The starting design is an 87-residue minibinder that lays two helices across a largely helical cobalt transporter from Bacillota, possibly a single domain of that protein.

Target sequence: MHDDHTHIHEHEHTHDHCSCGEKQAQSSDENLALLNYMLEHNRHHGEDLHELYHSLESAGKAGEAKLVAEAIHYYDHGNEKLAEALKLLGGK

Starting binder: MSKRRRKSSSSSAARVEELIEEVFDDWDKMFRKLLKVLARLSDDDDDDDDDAARARRIARLLERILAAFLAEWRRIVELFRRIFRRG

Co-folded model of the target and the binder:
């Protein structure tokens, strides 16, 4: 069997239509599920940021605690946008 | 014609791209705030008593948080690249 048997050719073309239905559903569902997992995991990061804030406050570092509070605000705002993006991806 | 949409808001993909840019912009601002905190905790060691030890523990916590964010950002970027790959 010669390797110039191009019956498969590895599809050198990036033509995804060969498995279009499967690729599309498989890729989109898998990536969407991972993104939703990441969003849920972000709640743990929120807890870490609040722990950081509390630690700074307890240490008398009010300026640094304020910076962390501002960071928490941006984090939450970004997470809202991510949640909206995932909703659109799942809703088509 | 079935290729990707223009940037008009009629396309869900275009809207998602806009949202993702806003996500990373917000998270960049968050990251910059946390880096400023880290820099202040790593500032001069004038308080070399219990305060220095406490600041060091807090800085290590912050470093773990930043590392976790960077790891997540890489994965999220890769996932969105797969969704919006134009190959």

Binder helix 1 runs along the target from Leu89 back to Glu64, with salt bridges to Glu84, Lys81 and Glu70. Helix 2 returns along target residues Ala59 to Asn31. All structures and outcomes here are predictions, and real binding may differ.

The first design carries Ile65Leu, Phe69Met and Glu72Asp. Ile65 rests on target Asp48 and Leu52, and Phe69 on His45, Leu49 and Tyr75. Glu72 touches target Met38 and hydrogen-bonds to His41 and His45. Set against the start, this variant is a stronger predicted binder and becomes the current lead. Leu65 takes over target Leu49 from position 69, Asp72 keeps the His45 bond, and binder Leu34 and Val37 reach target Val68. The helices may seat better, though no single mutation can be credited.

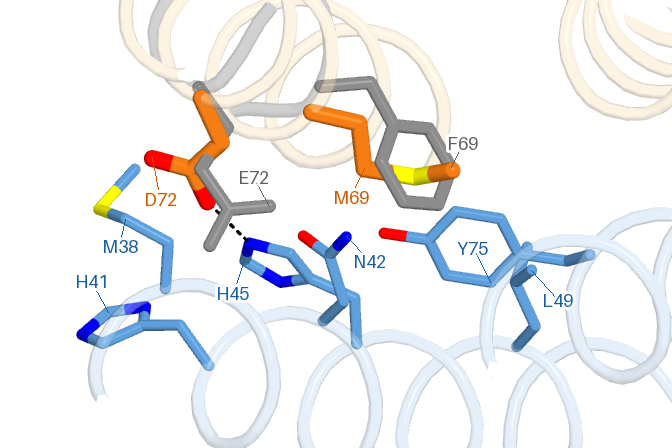
Glu72Asp and Phe69Met near target Met38, His45 and Tyr75, with old side chains gray, new ones orange and target residues blue. In every panel, a dashed line is a polar contact in that particular model; some don't hold up in repeat predictions, and the text doesn't count them.

Next come Leu19Arg and Met30Ile in helix 1. Leu19 lies against target Lys81, Glu84 and Ala85, and Met30 against Ala71 and Tyr75. Relative to the current lead, the pair is likely very detrimental to binding. Arg19 forms a salt bridge with target Glu84 but leaves Lys81 and Ala85, while Ile30 adds Tyr74. Lost packing at 19, or a β-branched side chain fitting poorly at 30, could be responsible.

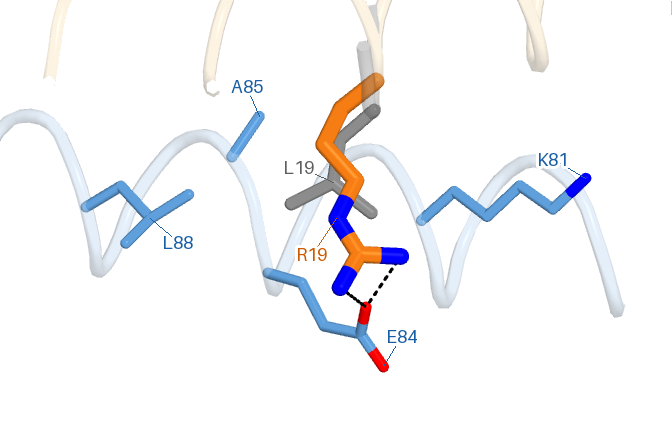
Leu19Arg beside target Lys81, Glu84, Ala85 and Leu88.

Leu41Glu, Arg54Phe and Leu65Phe replace residues touching target Leu56, Ala59 and the His45/Asp48/Leu49 patch, respectively. As a variant of the current lead, this design is a weaker predicted binder. Both phenylalanines gain contacts, but the binder loses target Val68. Glu41 pairs with target Lys61 while sitting close to Glu64, so repulsion may offset the new salt bridge.

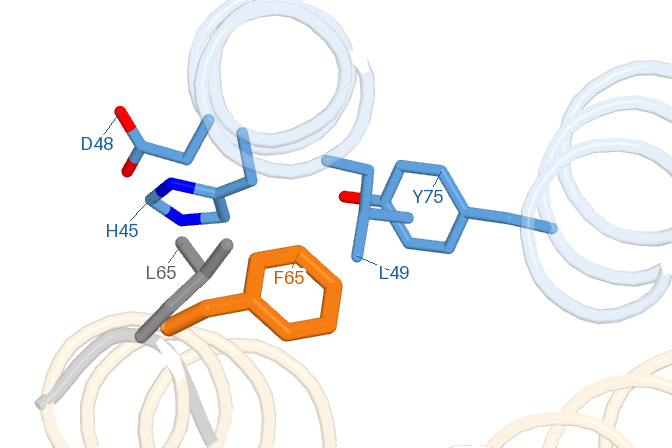
Leu65Phe among target His45, Asp48, Leu49 and Tyr75.

Another design combines Asp26Gln, Met30Ile and Phe80Ile. Asp26 hydrogen-bonds to the backbone of target Gly78, Met30 meets Ala71 and Tyr75, and Phe80 spans Leu35, Leu82, Leu86 and Leu89. Against the current lead, the computed outcome is strongly negative for binding. Gln26 loses the hydrogen bond, and Ile80 reaches only target Leu35, probably leaving the leucine cluster underfilled. Ile30 is also suspect, having now appeared in two large setbacks.

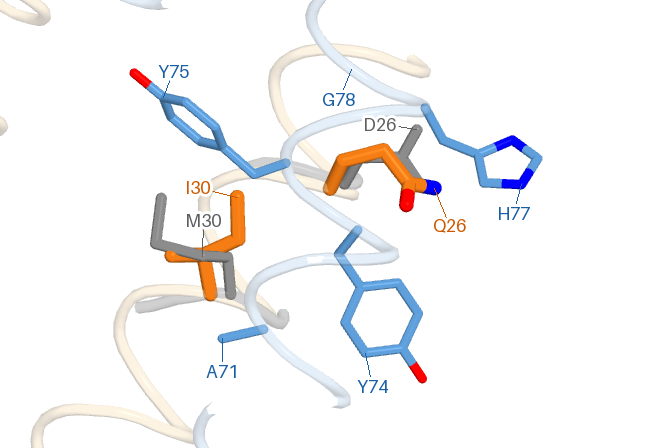
Asp26Gln and Met30Ile near target Ala71, Tyr74, Tyr75 and Gly78.

The binder is next changed by Trp27Phe and Leu65Arg. Trp27 contacts target Asn42, Tyr75 and Leu82, while Leu65 covers His45, Asp48 and Leu49. No net effect on binding is predicted. Phe27 keeps an aromatic ring on target Tyr75, Arg65 forms a salt bridge with Asp48, and binder Met69 picks up the vacated Leu49. These exchanges may roughly balance.

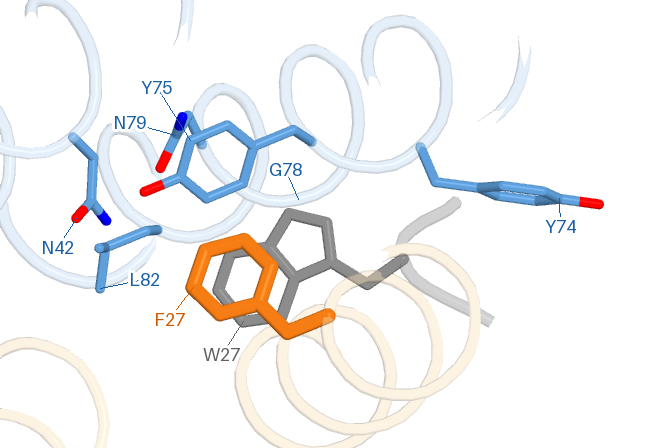
Trp27Phe near target Asn42, Tyr75, Gly78, Asn79 and Leu82.

Asp51Glu, Leu62Phe and Arg75Lys all fall in helix 2. Asp51 grazes target Ala59, Leu62 sits on Leu52, and Arg75 on Met38. Set against the current lead, the variant is expected to bind more weakly. Phe62 and Lys75 keep the same partners, Glu51 has no lasting contact, and binder Leu79 slips off target Asn31. These small shifts do not clearly explain the decline.

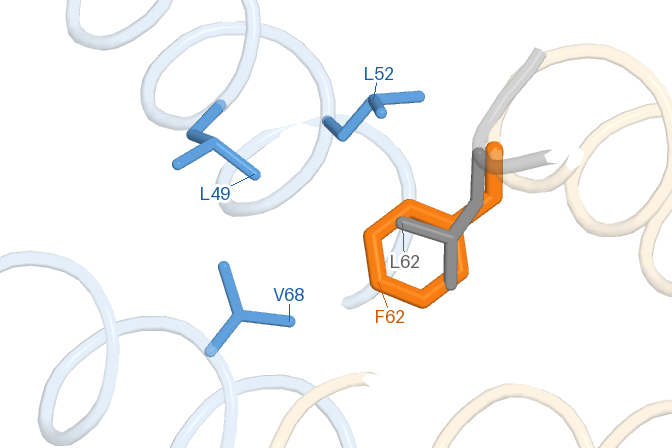
Leu62Phe near target Leu49, Leu52 and Val68.

The next mutations are Lys33Arg and Met69Gln. Lys33 touches target Ala71 and forms a salt bridge with Glu70, while Met69 rests on His45 and Tyr75. Together they are likely detrimental to binding relative to the current lead. Arg33 preserves the salt bridge, but Gln69 only brushes the target, and the contacts with target Val68 disappear. A polar amide is plausibly a poor substitute for methionine against aromatic rings.

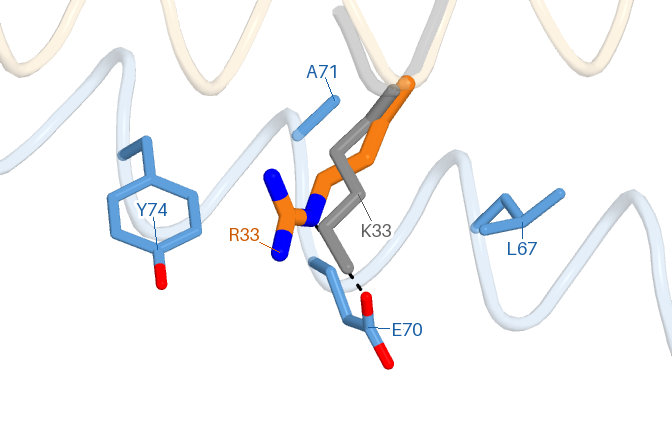
Lys33Arg near target Leu67, Glu70, Ala71 and Tyr74.

Ser12Trp and Leu34Phe enlarge two helix 1 residues. Ser12 has no stable partner, whereas binder Leu34 nestles among target Leu49, Val68 and Ala71. As a variant of the current lead, this is a weaker binder in the model. Trp12 reaches target Leu89 and Lys92, and Phe34 keeps the leucine's partners, but binder Trp27 loses target Leu82. The added bulk may disturb how the helix sits.

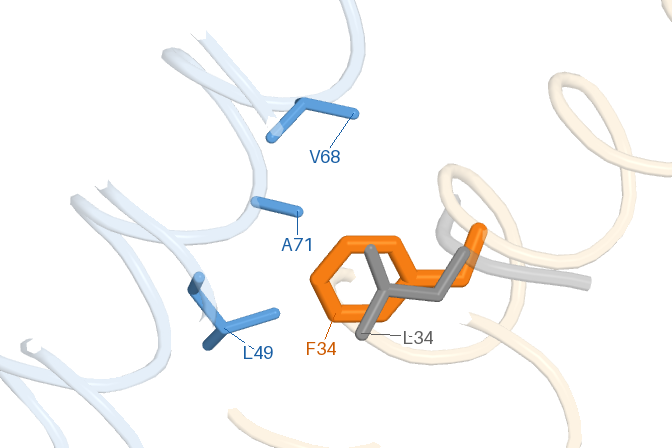
Leu34Phe among target Leu49, Val68 and Ala71.

Asp26Glu, Ile58Met and Leu65Asn follow. Asp26 bonds to the target's Gly78 backbone, Ile58 lies on Leu52, Ser55 and Leu56, and Leu65 on His45, Asp48 and Leu49. Compared with the current lead, the computed outcome is flat for binding. Glu26 hydrogen-bonds to target His77 instead, Met58 extends to Lys61, and Asn65 hardly engages. Either the packing at 65 is dispensable or the other gains cover its loss.

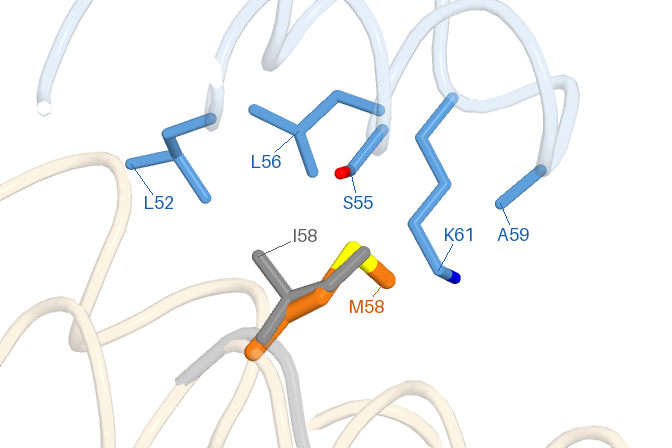
Ile58Met near target Leu52, Ser55, Leu56 and Lys61.

The binder then receives Lys33Arg with Arg54Tyr. Lys33 pairs with target Glu70, and Arg54 leans on Ala59. Predicted binding shows no net change. Arg33 again keeps the salt bridge. Tyr54 hydrogen-bonds to target Ser55 and the Leu56 backbone, but binder Leu41 and Ile58 lose packing there, perhaps cancelling the gain. Arg33 appears tolerated, which points to Met69Gln as the likelier cause of the earlier decline.

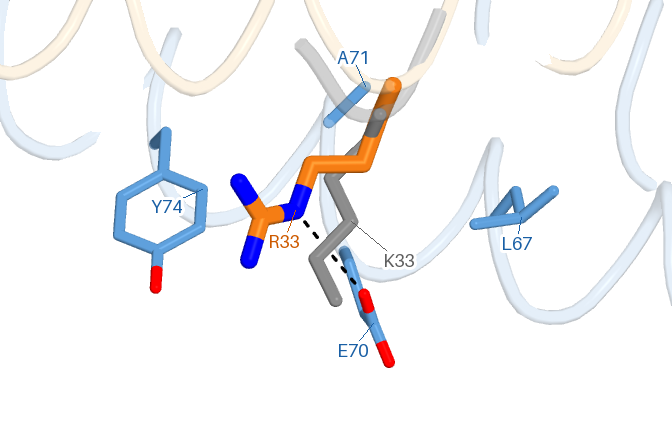
Lys33Arg beside target Leu67, Glu70, Ala71 and Tyr74.

Leu19Gln, Asp44Tyr and Ile58Thr are tested together. Leu19 touches target Lys81, Glu84 and Ala85, Asp44 in the binder's loop pairs with target Lys61, and Ile58 covers Leu52, Ser55 and Leu56. Set against the current lead, the variant is predicted to bind equivalently. Tyr44 trades the salt bridge for packing and Thr58 makes only glancing contact, so this end seems forgiving. Gln19 hydrogen-bonds to target Glu84 and, unlike arginine, stays on Ala85.

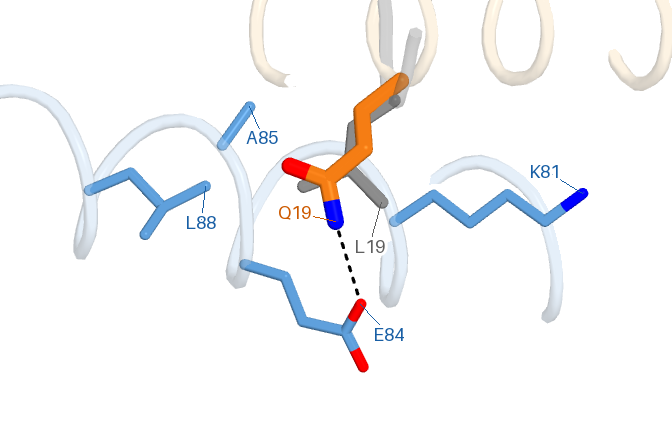
Leu19Gln near target Lys81, Glu84, Ala85 and Leu88.

Arg15Tyr and Asp72Gly alter opposite helices. Arg15 rests on target Leu88, while Asp72 touches Met38 and hydrogen-bonds to His45. Relative to the current lead, they are likely neutral for binding. Tyr15 stays on target Leu88, and Gly72 gives up the hydrogen bond. That bond appears nonessential, perhaps because polar groups here can be satisfied by water.

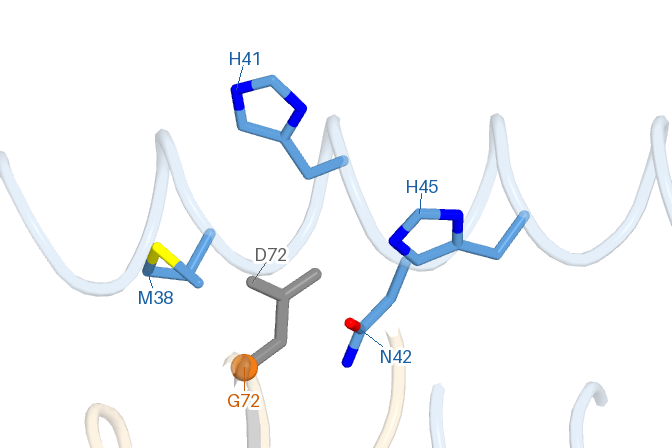
Asp72Gly near target Met38, His41, Asn42 and His45.

The next design has Val23Thr and Asp49Glu. Val23 sits against target Gly78, Lys81 and Leu82, and binder Asp49 has no persistent target contact. As a variant of the current lead, it is a stronger predicted binder and takes over as the current lead. Thr23 hydrogen-bonds to the target backbone at Gly78 and Leu82. Binder Trp27 gains a hydrogen bond to target Asn79, and binder Asp46 a salt bridge to target Lys61. Threonine adds a hydroxyl while keeping valine's shape, a plausible source of the gain, although Glu49 could act indirectly without touching the target.

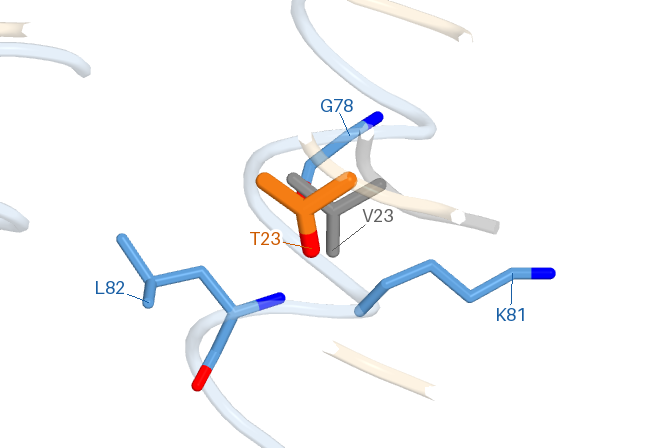
Val23Thr beside target Gly78, Lys81 and Leu82.

On this background come Leu19Arg, Thr23Gln and Arg40Ser. Leu19 covers target Lys81, Glu84 and Ala85, Thr23 bonds to the target backbone, and Arg40 lies on Glu64 and Leu67. Against the current lead, the computed outcome is sharply negative for binding. Arg19 retains only target Glu84, through a salt bridge, and Ser40 bonds to Glu64 but leaves Leu67. Binder positions 23, 26 and 27 all lose their hydrogen bonds, suggesting that the longer side chains unsettle this stretch.

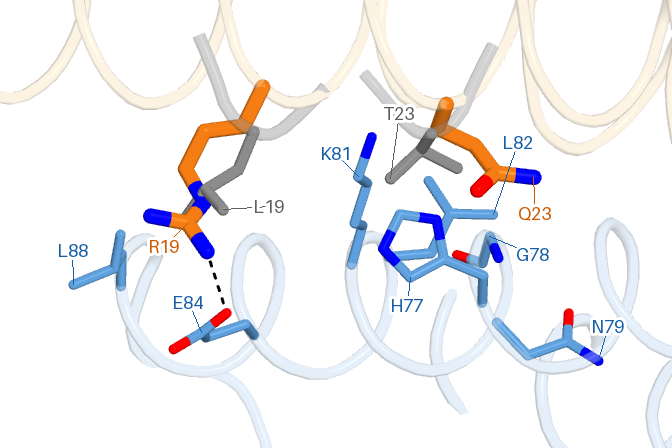
Thr23Gln and Leu19Arg near target Gly78, Lys81, Leu82 and Glu84.

The binder is now changed by Asp26Asn, Lys29Phe and Leu41Trp. Asp26 touches target His77 and bonds to the Gly78 backbone, Lys29 meets Tyr74, and Leu41 contacts Leu56 and Lys61. What follows is a predicted impairment of binding. Asn26 lacks the hydrogen bond, Phe29 finds no new partner, and Trp41 loses target Lys61. The missing acid at 26 or the bulk at 41 may be the cost.

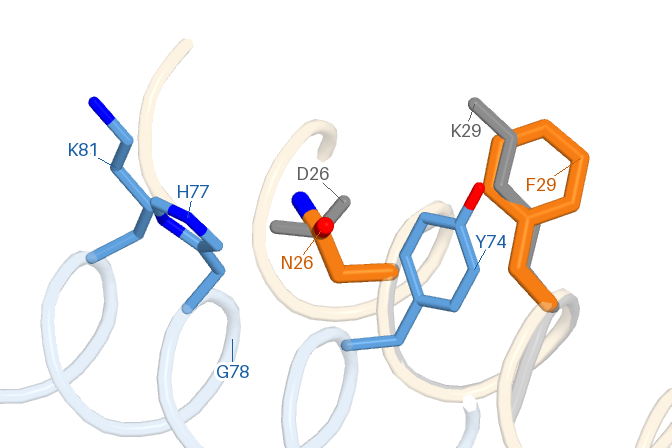
Asp26Asn and Lys29Phe near target Tyr74, His77, Gly78 and Lys81.

Glu22Trp, Thr23Gln and Asp72Leu each replace a polar residue. Glu22 forms a salt bridge with target Lys81, Thr23 bonds to the Gly78 and Leu82 backbone, and Asp72 to His41 and His45. Set against the current lead, this variant is a weaker predicted binder. All those interactions vanish, as does the bond from binder Trp27 to target Asn79, though binder Asp26 now pairs with target Lys81. Since glycine was tolerated at 72, any harm from Leu72 would more likely reflect nonpolar bulk beside target Asn42 than lost bonds.

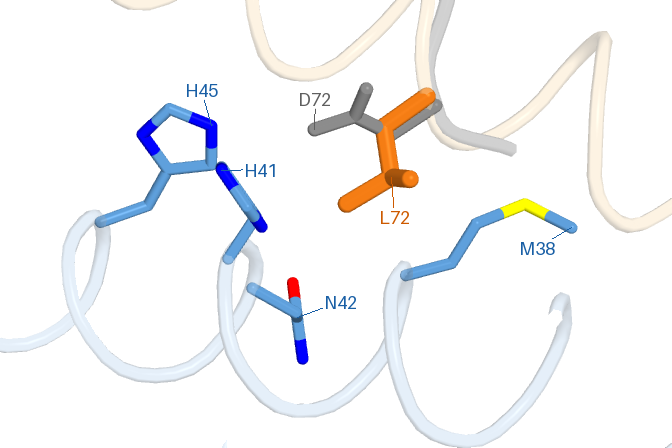
Asp72Leu near target Met38, His41, Asn42 and His45.

Asp26Glu returns with Leu41Ile and Ala55Val. Asp26 bonds to the target's Gly78 backbone, Leu41 touches Leu56 and Lys61, and Ala55 skims Lys61. Relative to the current lead, the set is likely neutral for binding. Glu26 again bonds to target His77, Ile41 shifts to Glu64, and Val55 stays marginal. Either acid seems to serve at 26, whereas both amides lacked a hydrogen bond and appeared in poorer designs.

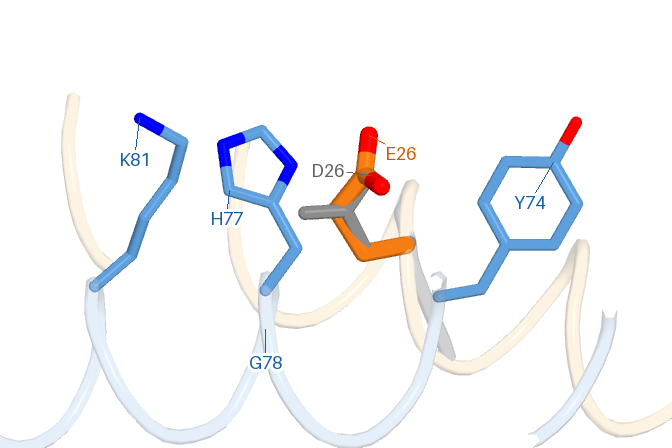
Asp26Glu near target Tyr74, His77, Gly78 and Lys81.

The best design overall carries Val23Thr, Asp49Glu, Ile65Leu, Phe69Met and Glu72Asp. It is predicted to bind better than the start, with a confidently modelled interface.

Best binder: MSKRRRKSSSSSAARVEELIEETFDDWDKMFRKLLKVLARLSDDDDDDEDDAARARRIARLLERLLAAMLADWRRIVELFRRIFRRG

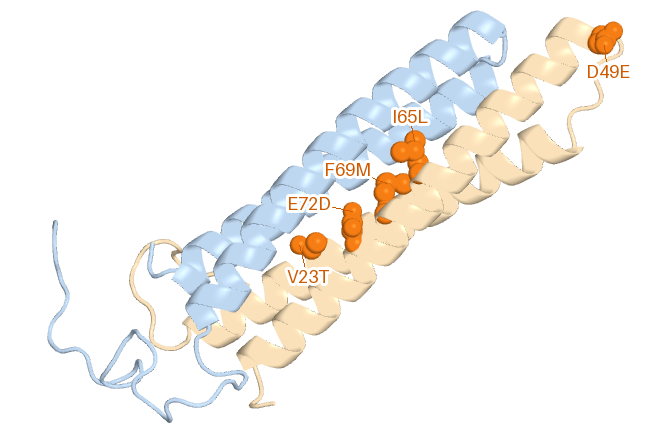
The whole final complex, with the target pale blue, the binder pale orange and side chains that differ from the start as orange spheres.

For this target, the predictions favor a hydrophobic core with well-matched polar contacts beside it, although every inference rests on combined mutations. The core appears to depend on binder Met30 against target Ala71 and Tyr75, binder Leu34 and Val37 against target Val68, binder Met69 against target His45 and Tyr75, and binder Phe80 in the target's leucine cluster. Helix 1 does best with a small hydroxyl side chain at 23 for the target backbone, an acid at 26 near target His77 and Gly78, an aromatic ring at 27, and a positive charge at 33 facing target Glu70. Position 19 suits an uncharged residue that stays on target Ala85, 41 a medium aliphatic one, and 72 a small one. Positions 15, 44, 58 and 65 accept more variety.

The predictions argue against arginine at 19, glutamine at 23 or 69, amides at 26, isoleucine at 30 or 80, and an acid at 41 beside target Glu64. They also discourage added aromatic bulk at 34, 41, 62 and 65, where larger rings never came with better predicted binding.